# Mutating a minibinder against an Acetobacteraceae plasmid stabilisation system protein

An arginine on a loop stood out at this site, a positive charge beside a helical surface made largely of hydrophobic and acidic residues. It belonged to the target, a plasmid stabilisation system protein from Acetobacteraceae, possibly represented here by a single domain.

Target sequence: MAYRLTRTAEDQIDALLLDSARDHGLEAAGRYGQLILTVMAALGEEPQMIGSAEVPRLPGIRAYPTRLARQRVEPTRRVASPRHLVIYRLAADGVVEILGLVHDRMVLSRAARRIVRTTDRG

Starting minibinder, 89 residues: MEEDDELEEFLEELIRFFEKNFNDFEGRFIAKIIELALAEYRGSSHEDGKESRKKVLSFLIDFLDAFAEETGNPEIEKVLKRVEKMKDR

Computed backbone of the complex, before any changes:
């Protein structure tokens, strides 16, 4: 396994799962959790996989839209309309560092910059 | 019956197990999923107790089955068998 999470990323995933369970039920939270794990594992194996891109004006910071990984999950366990992007970087030791999540209604560069600043300050 | 207390104690044991026996994010992640299931169970009404128990355990079986298949981790398969036994009780 070639990825690790920051505290910010772990907190944001926890919040996503809690919100999903509250708004759409336990089964929805489980599917979203599986999708997020699948994306992180895939990024750990292939940091520049198709669909990922560098975040504008944040050198070395990359984003992957979770909707592009739907088909990596079995049809009965898929999230219908995933709305988050995973923000990450490839660390100097070759491990993918998961920095956080951005909802697709946010301005990507602004939200990712906030995540990076929070990570560097803590 | 004391079924509610038994399931809560079982889920709390699993949470502690995954938090202590996995040294990485995967254990904390599974523990978080179980915490969500426990919260769902605690939020159910008295009349929904047996259905809520069945729903929670079925959810956990499905989740752990998928996770064990993806990782091949025999410790997760052992836990899956315990959850299946709990559902059968």
């Amino acid at each position: 396994m070639a990825y690790r999470l920051t505290r910010t990323a772990e907190d944001q995933i926890d919040a996503l799962l809690l919100d999903s369970a509250r708004d759409h039920g336990l089964e929805a939270a489980g599917r979203y959790g599986q999708l997020i794990l699948t994306v992180m594992a895939a990024l750990g194996e292939e940091p520049q996989m198709i669909g990922s891109a560098e975040v504008p004006r944040l050198p070395g910071i990359r984003a992957y839209p979770t909707r592009l990984a739907r088909q990596r999950v079995e049809p009965t366990r898929r999230v219908a309309s995933p709305r988050h992007l995973v923000i990450y970087r490839l660390a100097a030791d070759g491990v993918v560092e998961i920095l956080g999540l951005v909802h697709d209604r946010m301005v990507l560069s602004r939200a990712a910059r906030r995540i990076v600043r929070t990570t560097d300050r803590g | 019956m004391e079924e509610d207390d038994e399931l809560e104690e079982f889920l709390e044991e699993l949470i502690r197990f995954f938090e202590k026996n996995f040294n990485d994010f995967e254990g904390r992640f599974i523990a978080k999923i179980i915490e969500l299931a426990l919260a769902e169970y605690r939020g159910s009404s008295h009349e929904d107790g047996k259905e809520s128990r069945k729903k929670v355990l079925s959810f956990l079986i499905d989740f752990l089955d998928a996770f064990a298949e993806e990782t091949g981790n025999p410790e997760i398969e052992k836990v899956l068998k315990r959850v299946e036994k709990m559902k059968d009780r």

Nothing was measured in a lab: every structure was computed, and every effect was judged from the predicted interface.

The binder met the target with its second and third helices. Helix 2 ran from target Leu5 and Met40 past Leu17 to Leu26, while helix 3 lay along target Gly30 and Leu37 and reached the arginine, Arg77. In each round a script mutated the parent, the best design so far, and only mutations from a variant that beat it were carried forward.

## Round 1: F25H, F29L, F59W

F25H, F29L and F59W were flagged for a possible affinity loss. Binder Phe25 had packed against target Leu5, Glu10 and Met40. The more polar histidine lay against target Tyr3, Arg4 and Leu5 instead, hydrogen bonding to the Leu5 backbone. Binder Leu29 lost target Gly33, and Trp59 lost target Gly30. Poorer coverage of the target's helices may have outweighed the new bond.

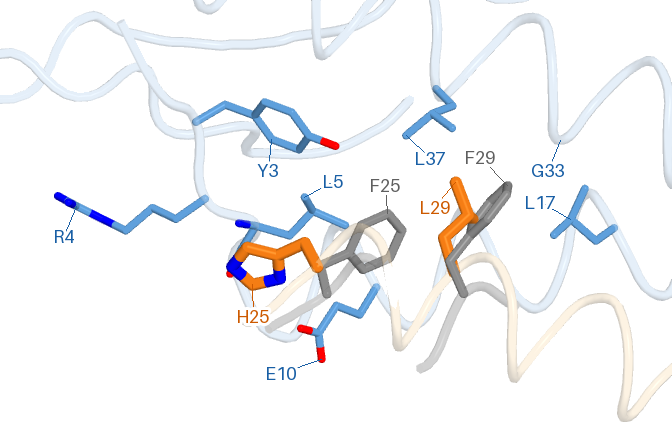
F25H and F29L near target Leu5, Glu10 and Leu37, with old side chains gray, new ones orange and target residues blue. Here and below, any dashes link polar atoms that lie close in one sampled model; the discussion ignores those that don't recur across predictions.

## Round 2: F25Q, K32L, E70K

Binding was evaluated for F25Q, K32L and E70K, which were predicted to hurt it badly. No reliable pose emerged. Glutamine replaced the ring lying against target Leu5 and Met40, and leucine removed a positive charge beside target Asp14, both plausible costs. Binder Glu70 had only grazed target Gln34 and Thr38.

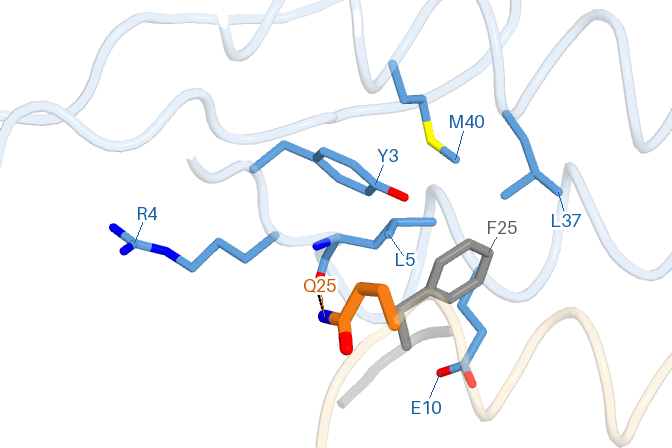
F25Q with target Leu5, Glu10 and Met40.

## Round 3: K32R, L36F, A66W

The binder bearing K32R, L36F and A66W performed like the parent in prediction and was not kept. Binder Arg32 formed a salt bridge with target Asp14, where lysine had simply packed. Phe36 preserved the leucine's contacts with target Leu17 and Leu18, and Trp66 reached beyond target Arg77 to Gln34 and Leu37. The larger side chains fitted, but their added contacts brought no net gain.

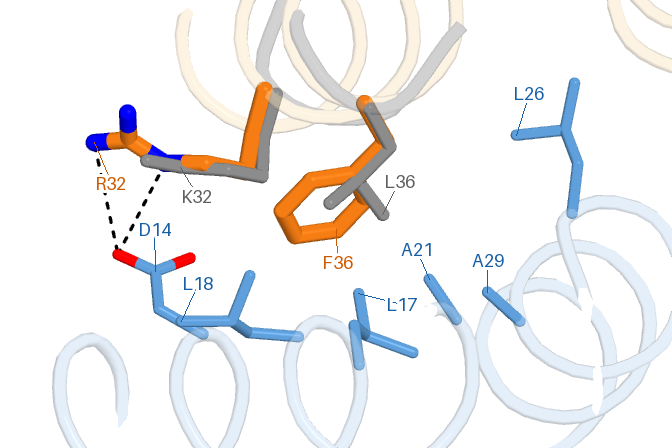
L36F and K32R with target Asp14, Leu17 and Leu18.

## Round 4: L36E, A37F, F67I

L36E, A37F and F67I drew a flag for a large predicted affinity loss. The model could not place this binder with confidence. Glutamate put a charge where leucine had met target Leu17 and Leu18, probably a poor match. The other mutations added bulk beside target Leu26 and removed the ring contacting target Leu37.

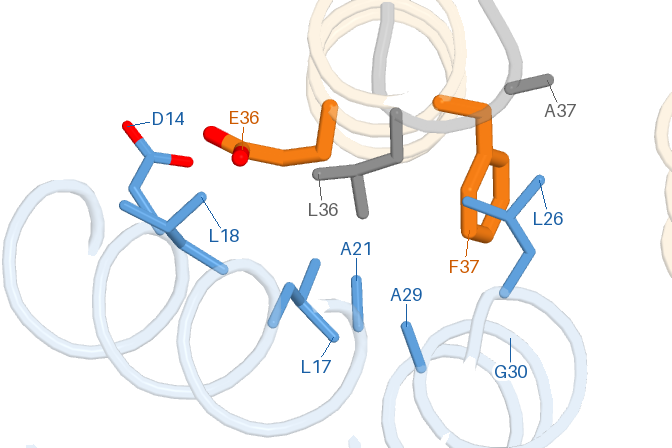
L36E and A37F with target Leu17, Leu18 and Leu26.

## Round 5: F29M, K55Q, F63L

F29M, K55Q and F63L helped predicted binding, and this variant became the parent. On helix 2, binder Phe29 had touched target Gly33 and Leu37, whereas the flexible methionine met Gly33 and Ile36. Position 55 had no lasting target contact, and position 63 only brushed target Gly30, before and after.

Elsewhere, binder Phe25 gained target Ile13, Phe67 gained target Gln34, and Glu70 hydrogen bonded to target Thr38. Trimming the rings at 29 and 63 may have let the helices settle closer, though no mutation was tested alone.

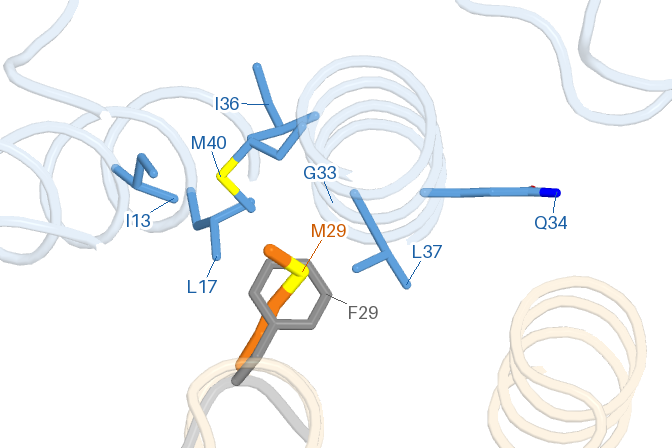
F29M with target Gly33, Ile36 and Leu37.

## Round 6: E26P, G49K, S58D

The binder bearing E26P, G49K and S58D outperformed the parent in prediction and replaced it. Binder Pro26 packed on target Leu37, as the glutamate had, and Arg28 added packing to its salt bridge with target Glu10. Positions 49 and 58, on helix 3, made no steady target contact in either form. A nonpolar proline might suit the neighboring leucine better, but the contacts explained little of the gain.

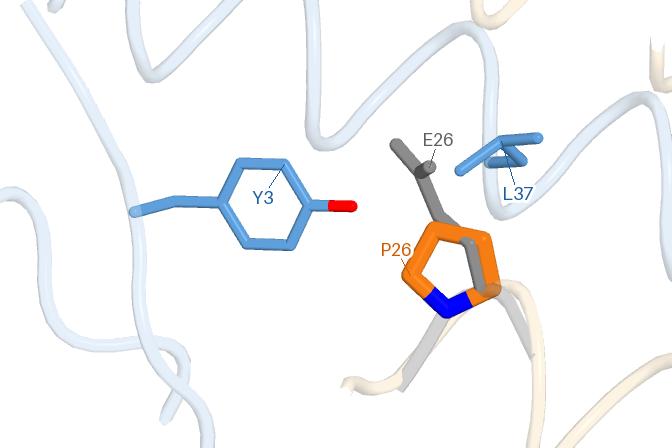
E26P with target Tyr3 and Leu37.

## Round 7: K32L, I33Y, F67Y

K32L, I33Y and F67Y were flagged for a steep drop in predicted affinity. No dependable pose was found. The binder again lost its charge beside target Asp14. Tyrosines brought bulk and a hydroxyl to where Ile33 had met target Leu17, and a hydroxyl to where Phe67 had covered target Gly33, Gln34 and Leu37. Either might have fitted poorly.

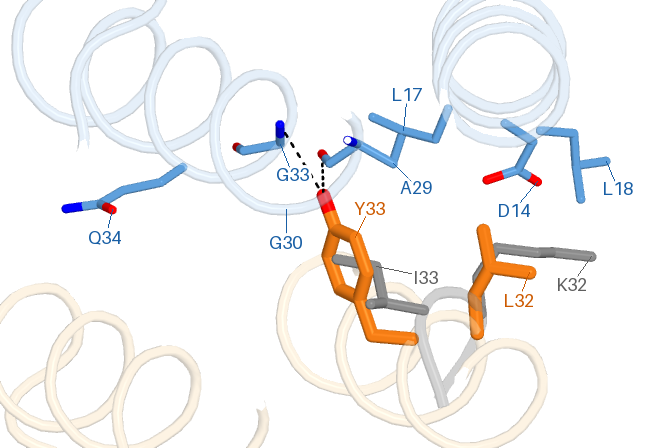
I33Y and K32L with target Asp14, Leu17 and Leu18.

## Round 8: F25P, E40L, D62S

When evaluated, F25P, E40L and D62S sharply hurt modelled binding. Binder Pro25 touched target Tyr3 and Leu5 but gave up Glu10, Ile13 and Met40, presumably lacking the reach. Ser62 could not reproduce the aspartate's salt bridge to target Arg77. Binder Leu40 lay on target Leu26, just as the glutamate had.

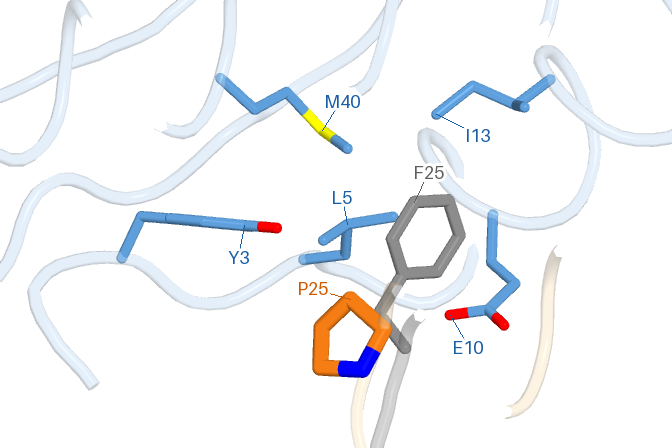
F25P with target Tyr3, Leu5, Ile13 and Met40.

## Round 9: F25N, L36M, A66Y

The binder bearing F25N, L36M and A66Y fell far below the parent in prediction. Its placement was too uncertain to read contacts. A small polar asparagine seemed the likeliest cost, facing target Leu5, Ile13 and Met40. Round 3 had accommodated larger residues at both binder 36, by target Leu17, and 66, by target Arg77, albeit in an earlier parent.

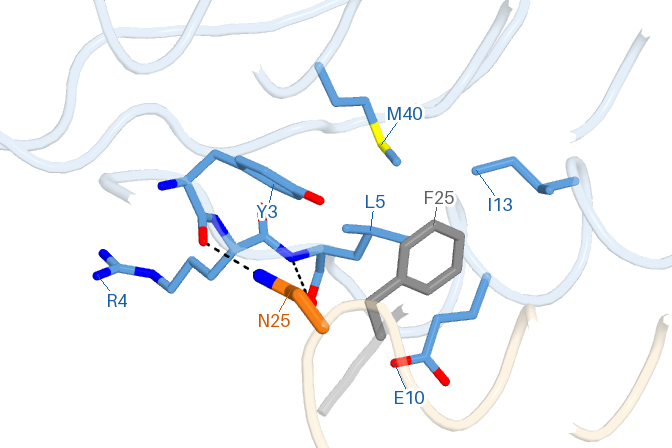
F25N with target Leu5, Ile13 and Met40.

## Round 10: I33A, F59M, E69A

The flag on I33A, F59M and E69A was a possible affinity loss. Binder Ala33 no longer reached target Leu17, and Met59 kept target Leu26 and Gly30 but lost Glu27. The pose shifted: binder Met29 picked up target Leu17 while Leu36 lost it, and Lys32 left target Asp14. Any benefit from removing binder Glu69's negative charge near target Glu74 was apparently outweighed.

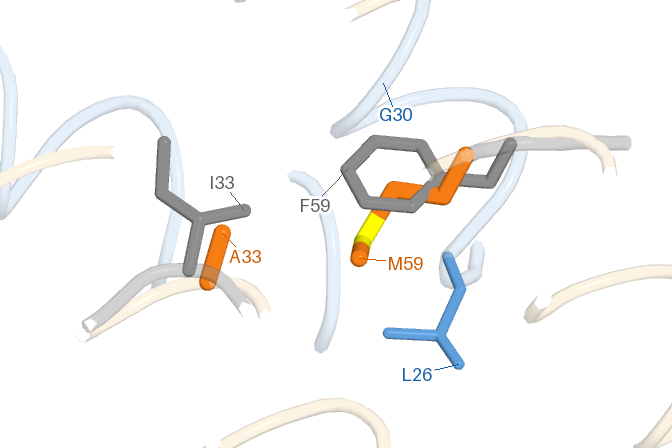
F59M and I33A with target Leu26 and Gly30, the old binder laid onto the new pose.

## Round 11: R28E, I33F, L36I

R28E, I33F and L36I were computed to hurt binding severely. The prediction settled on no trustworthy pose. Reversing binder Arg28's charge removed the basis of its salt bridge with target Glu10 and probably introduced repulsion. The other mutations stayed hydrophobic but changed the shapes presented to target Leu17 and Leu18.

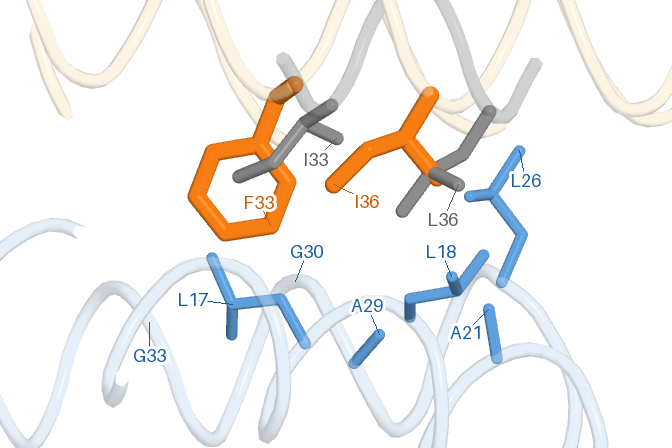
I33F and L36I with target Leu17 and Leu18.

## Round 12: F25Y, A37M, A66Q

With F25Y, A37M and A66Q, the binder greatly underperformed the parent in prediction. Binder Tyr25 kept the phenylalanine's contacts and hydrogen bonded to target Asp14. Met37 still met target Leu26, while Gln66 traded packing on target Gln34 and Arg77 for a hydrogen bond to Thr38. However, binder Pro26 lost target Leu37, and Leu36 lost target Leu18. The added bulk may have unseated helix 2.

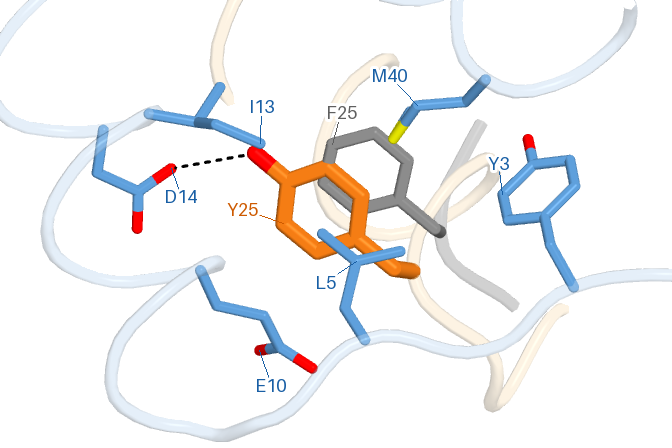
F25Y with target Leu5, Asp14 and Met40.

## Round 13: M29S, K32N, E40Y

M29S, K32N and E40Y raised a flag for a major predicted affinity loss. The binding mode was left unresolved. Serine removed the hydrophobic reach toward target Gly33 and Ile36, asparagine removed the charge by target Asp14, and tyrosine added a ring beside target Leu26. Any of these could have contributed.

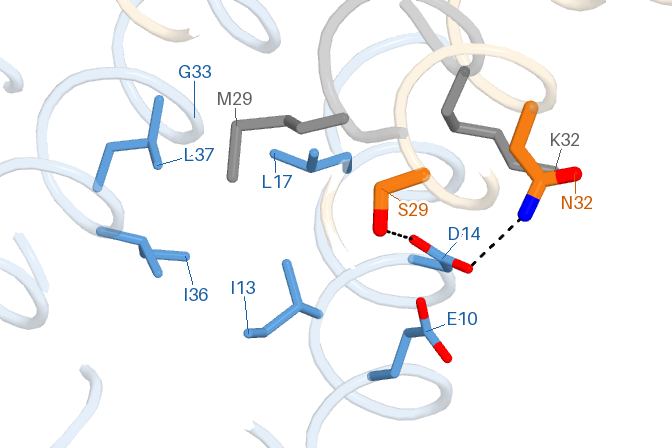
M29S and K32N with target Asp14, Gly33 and Ile36.

## Round 14: S45P, F59M, F67L

On evaluation, S45P, F59M and F67L hurt predicted binding heavily. Binder Met59 again lost target Glu27, and Leu67 only skimmed target Leu37, where the ring had also covered Gly33 and Gln34. Helix 2 lost packing on target Glu10, Asp14 and Leu17 through Arg28, Lys32 and Leu36, suggesting that the helix 3 rings helped position it. Binder loop residue 45 stayed clear of the target.

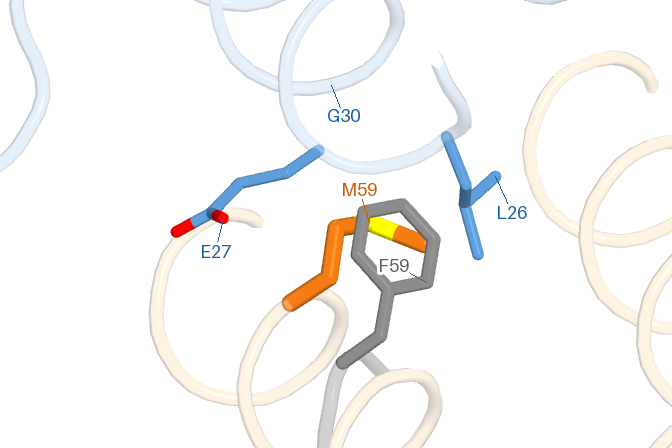
F59M with target Leu26, Glu27 and Gly30.

## Round 15: F25M, E40Q, L63Y

The binder bearing F25M, E40Q and L63Y underperformed the parent in the model. Binder Met25 kept target Leu5 and Ile13 but swapped Glu10 and Met40 for Tyr3 and Leu37. Gln40 stayed on target Leu26. Tyr63 packed on target Gly30, which leucine had hardly touched, while binder Phe67 lost target Gly33 and Gln34, perhaps displaced by the new ring.

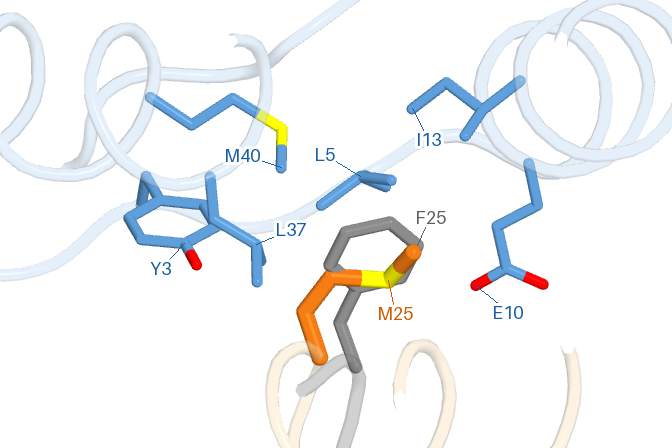
F25M with target Leu5, Ile13, Leu37 and Met40.

## Round 16: F59V, D62E, E70M

F59V, D62E and E70M were flagged as a possible loss of affinity. Binder Val59 held target Leu26 and Glu27 but lost Gly30. The longer Glu62 moved its salt bridge from target Arg77 to Arg31, though it still packed on Arg77. Met70 added target Thr38 to its Leu37 contact. Binder Phe67 also lost target Gly33, so poorer coverage of both glycines may have mattered.

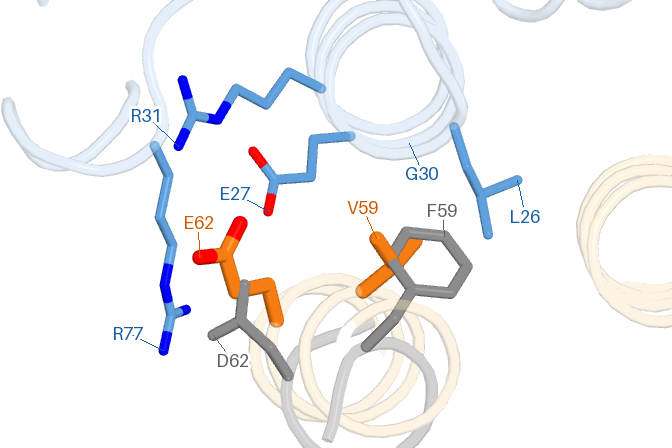
F59V and D62E with target Leu26, Gly30, Arg31 and Arg77.

## Round 17: F25P, E40L, F59M

F25P, E40L and F59M markedly hurt computed binding. Binder Pro25 again touched only target Tyr3 and Leu5, Leu40 stayed on target Leu26, and Met59 lost target Glu27. Binder Asp62 lost its bridge to target Arg77 without being mutated, and Phe67 lost target Gly33 and Gln34. The echo of round 8 cast suspicion on the shared F25P and E40L, with the contacts pointing to the proline.

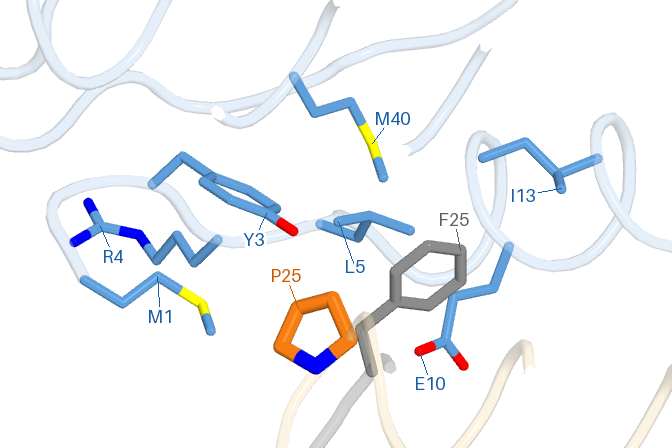
F25P with target Tyr3, Leu5, Glu10 and Met40.

## The resulting design

The best design came from round 6 and carried E26P, F29M, G49K, K55Q, S58D and F63L. It was predicted to bind far better than the start, with a confidently modelled interface.

Final sequence: MEEDDELEEFLEELIRFFEKNFNDFPGRMIAKIIELALAEYRGSSHEDKKESRKQVLDFLIDLLDAFAEETGNPEIEKVLKRVEKMKDR

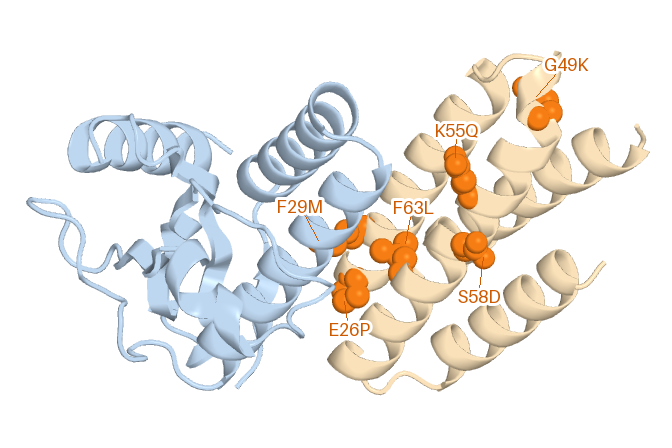
The whole final complex, with the target pale blue, the binder pale orange and side chains that differ from the start as orange spheres.

## What the target wanted from a binder

Because mutations always came in groups, these preferences were inferred. The predictions favored phenylalanine at binder 25, against target Leu5, Ile13 and Met40; at 59, across target Leu26, Glu27 and Gly30; and at 67, over target Gly33, Gln34 and Leu37. Glycines leave flat patches that a ring can cover, and every variant replacing one of these rings fared worse.

Between them, the predictions favored nonpolar binder residues: Pro26 on target Leu37, Met29 on target Gly33 and Ile36, Ile33 and Leu36 on target Leu17, and a small Ala37 by target Leu26, with leucine at 63. The favored charges complemented the target, with binder Arg28 facing Glu10, lysine or arginine at 32 facing Asp14, and Asp62 and Asp65 pairing with Arg77.

The predictions argued against shrinking the three rings or making them polar, placing charge against the target's leucines, enlarging binder 33 or 37, and removing the complementary charges. New hydrogen bonds did not rescue variants that gave up hydrophobic packing.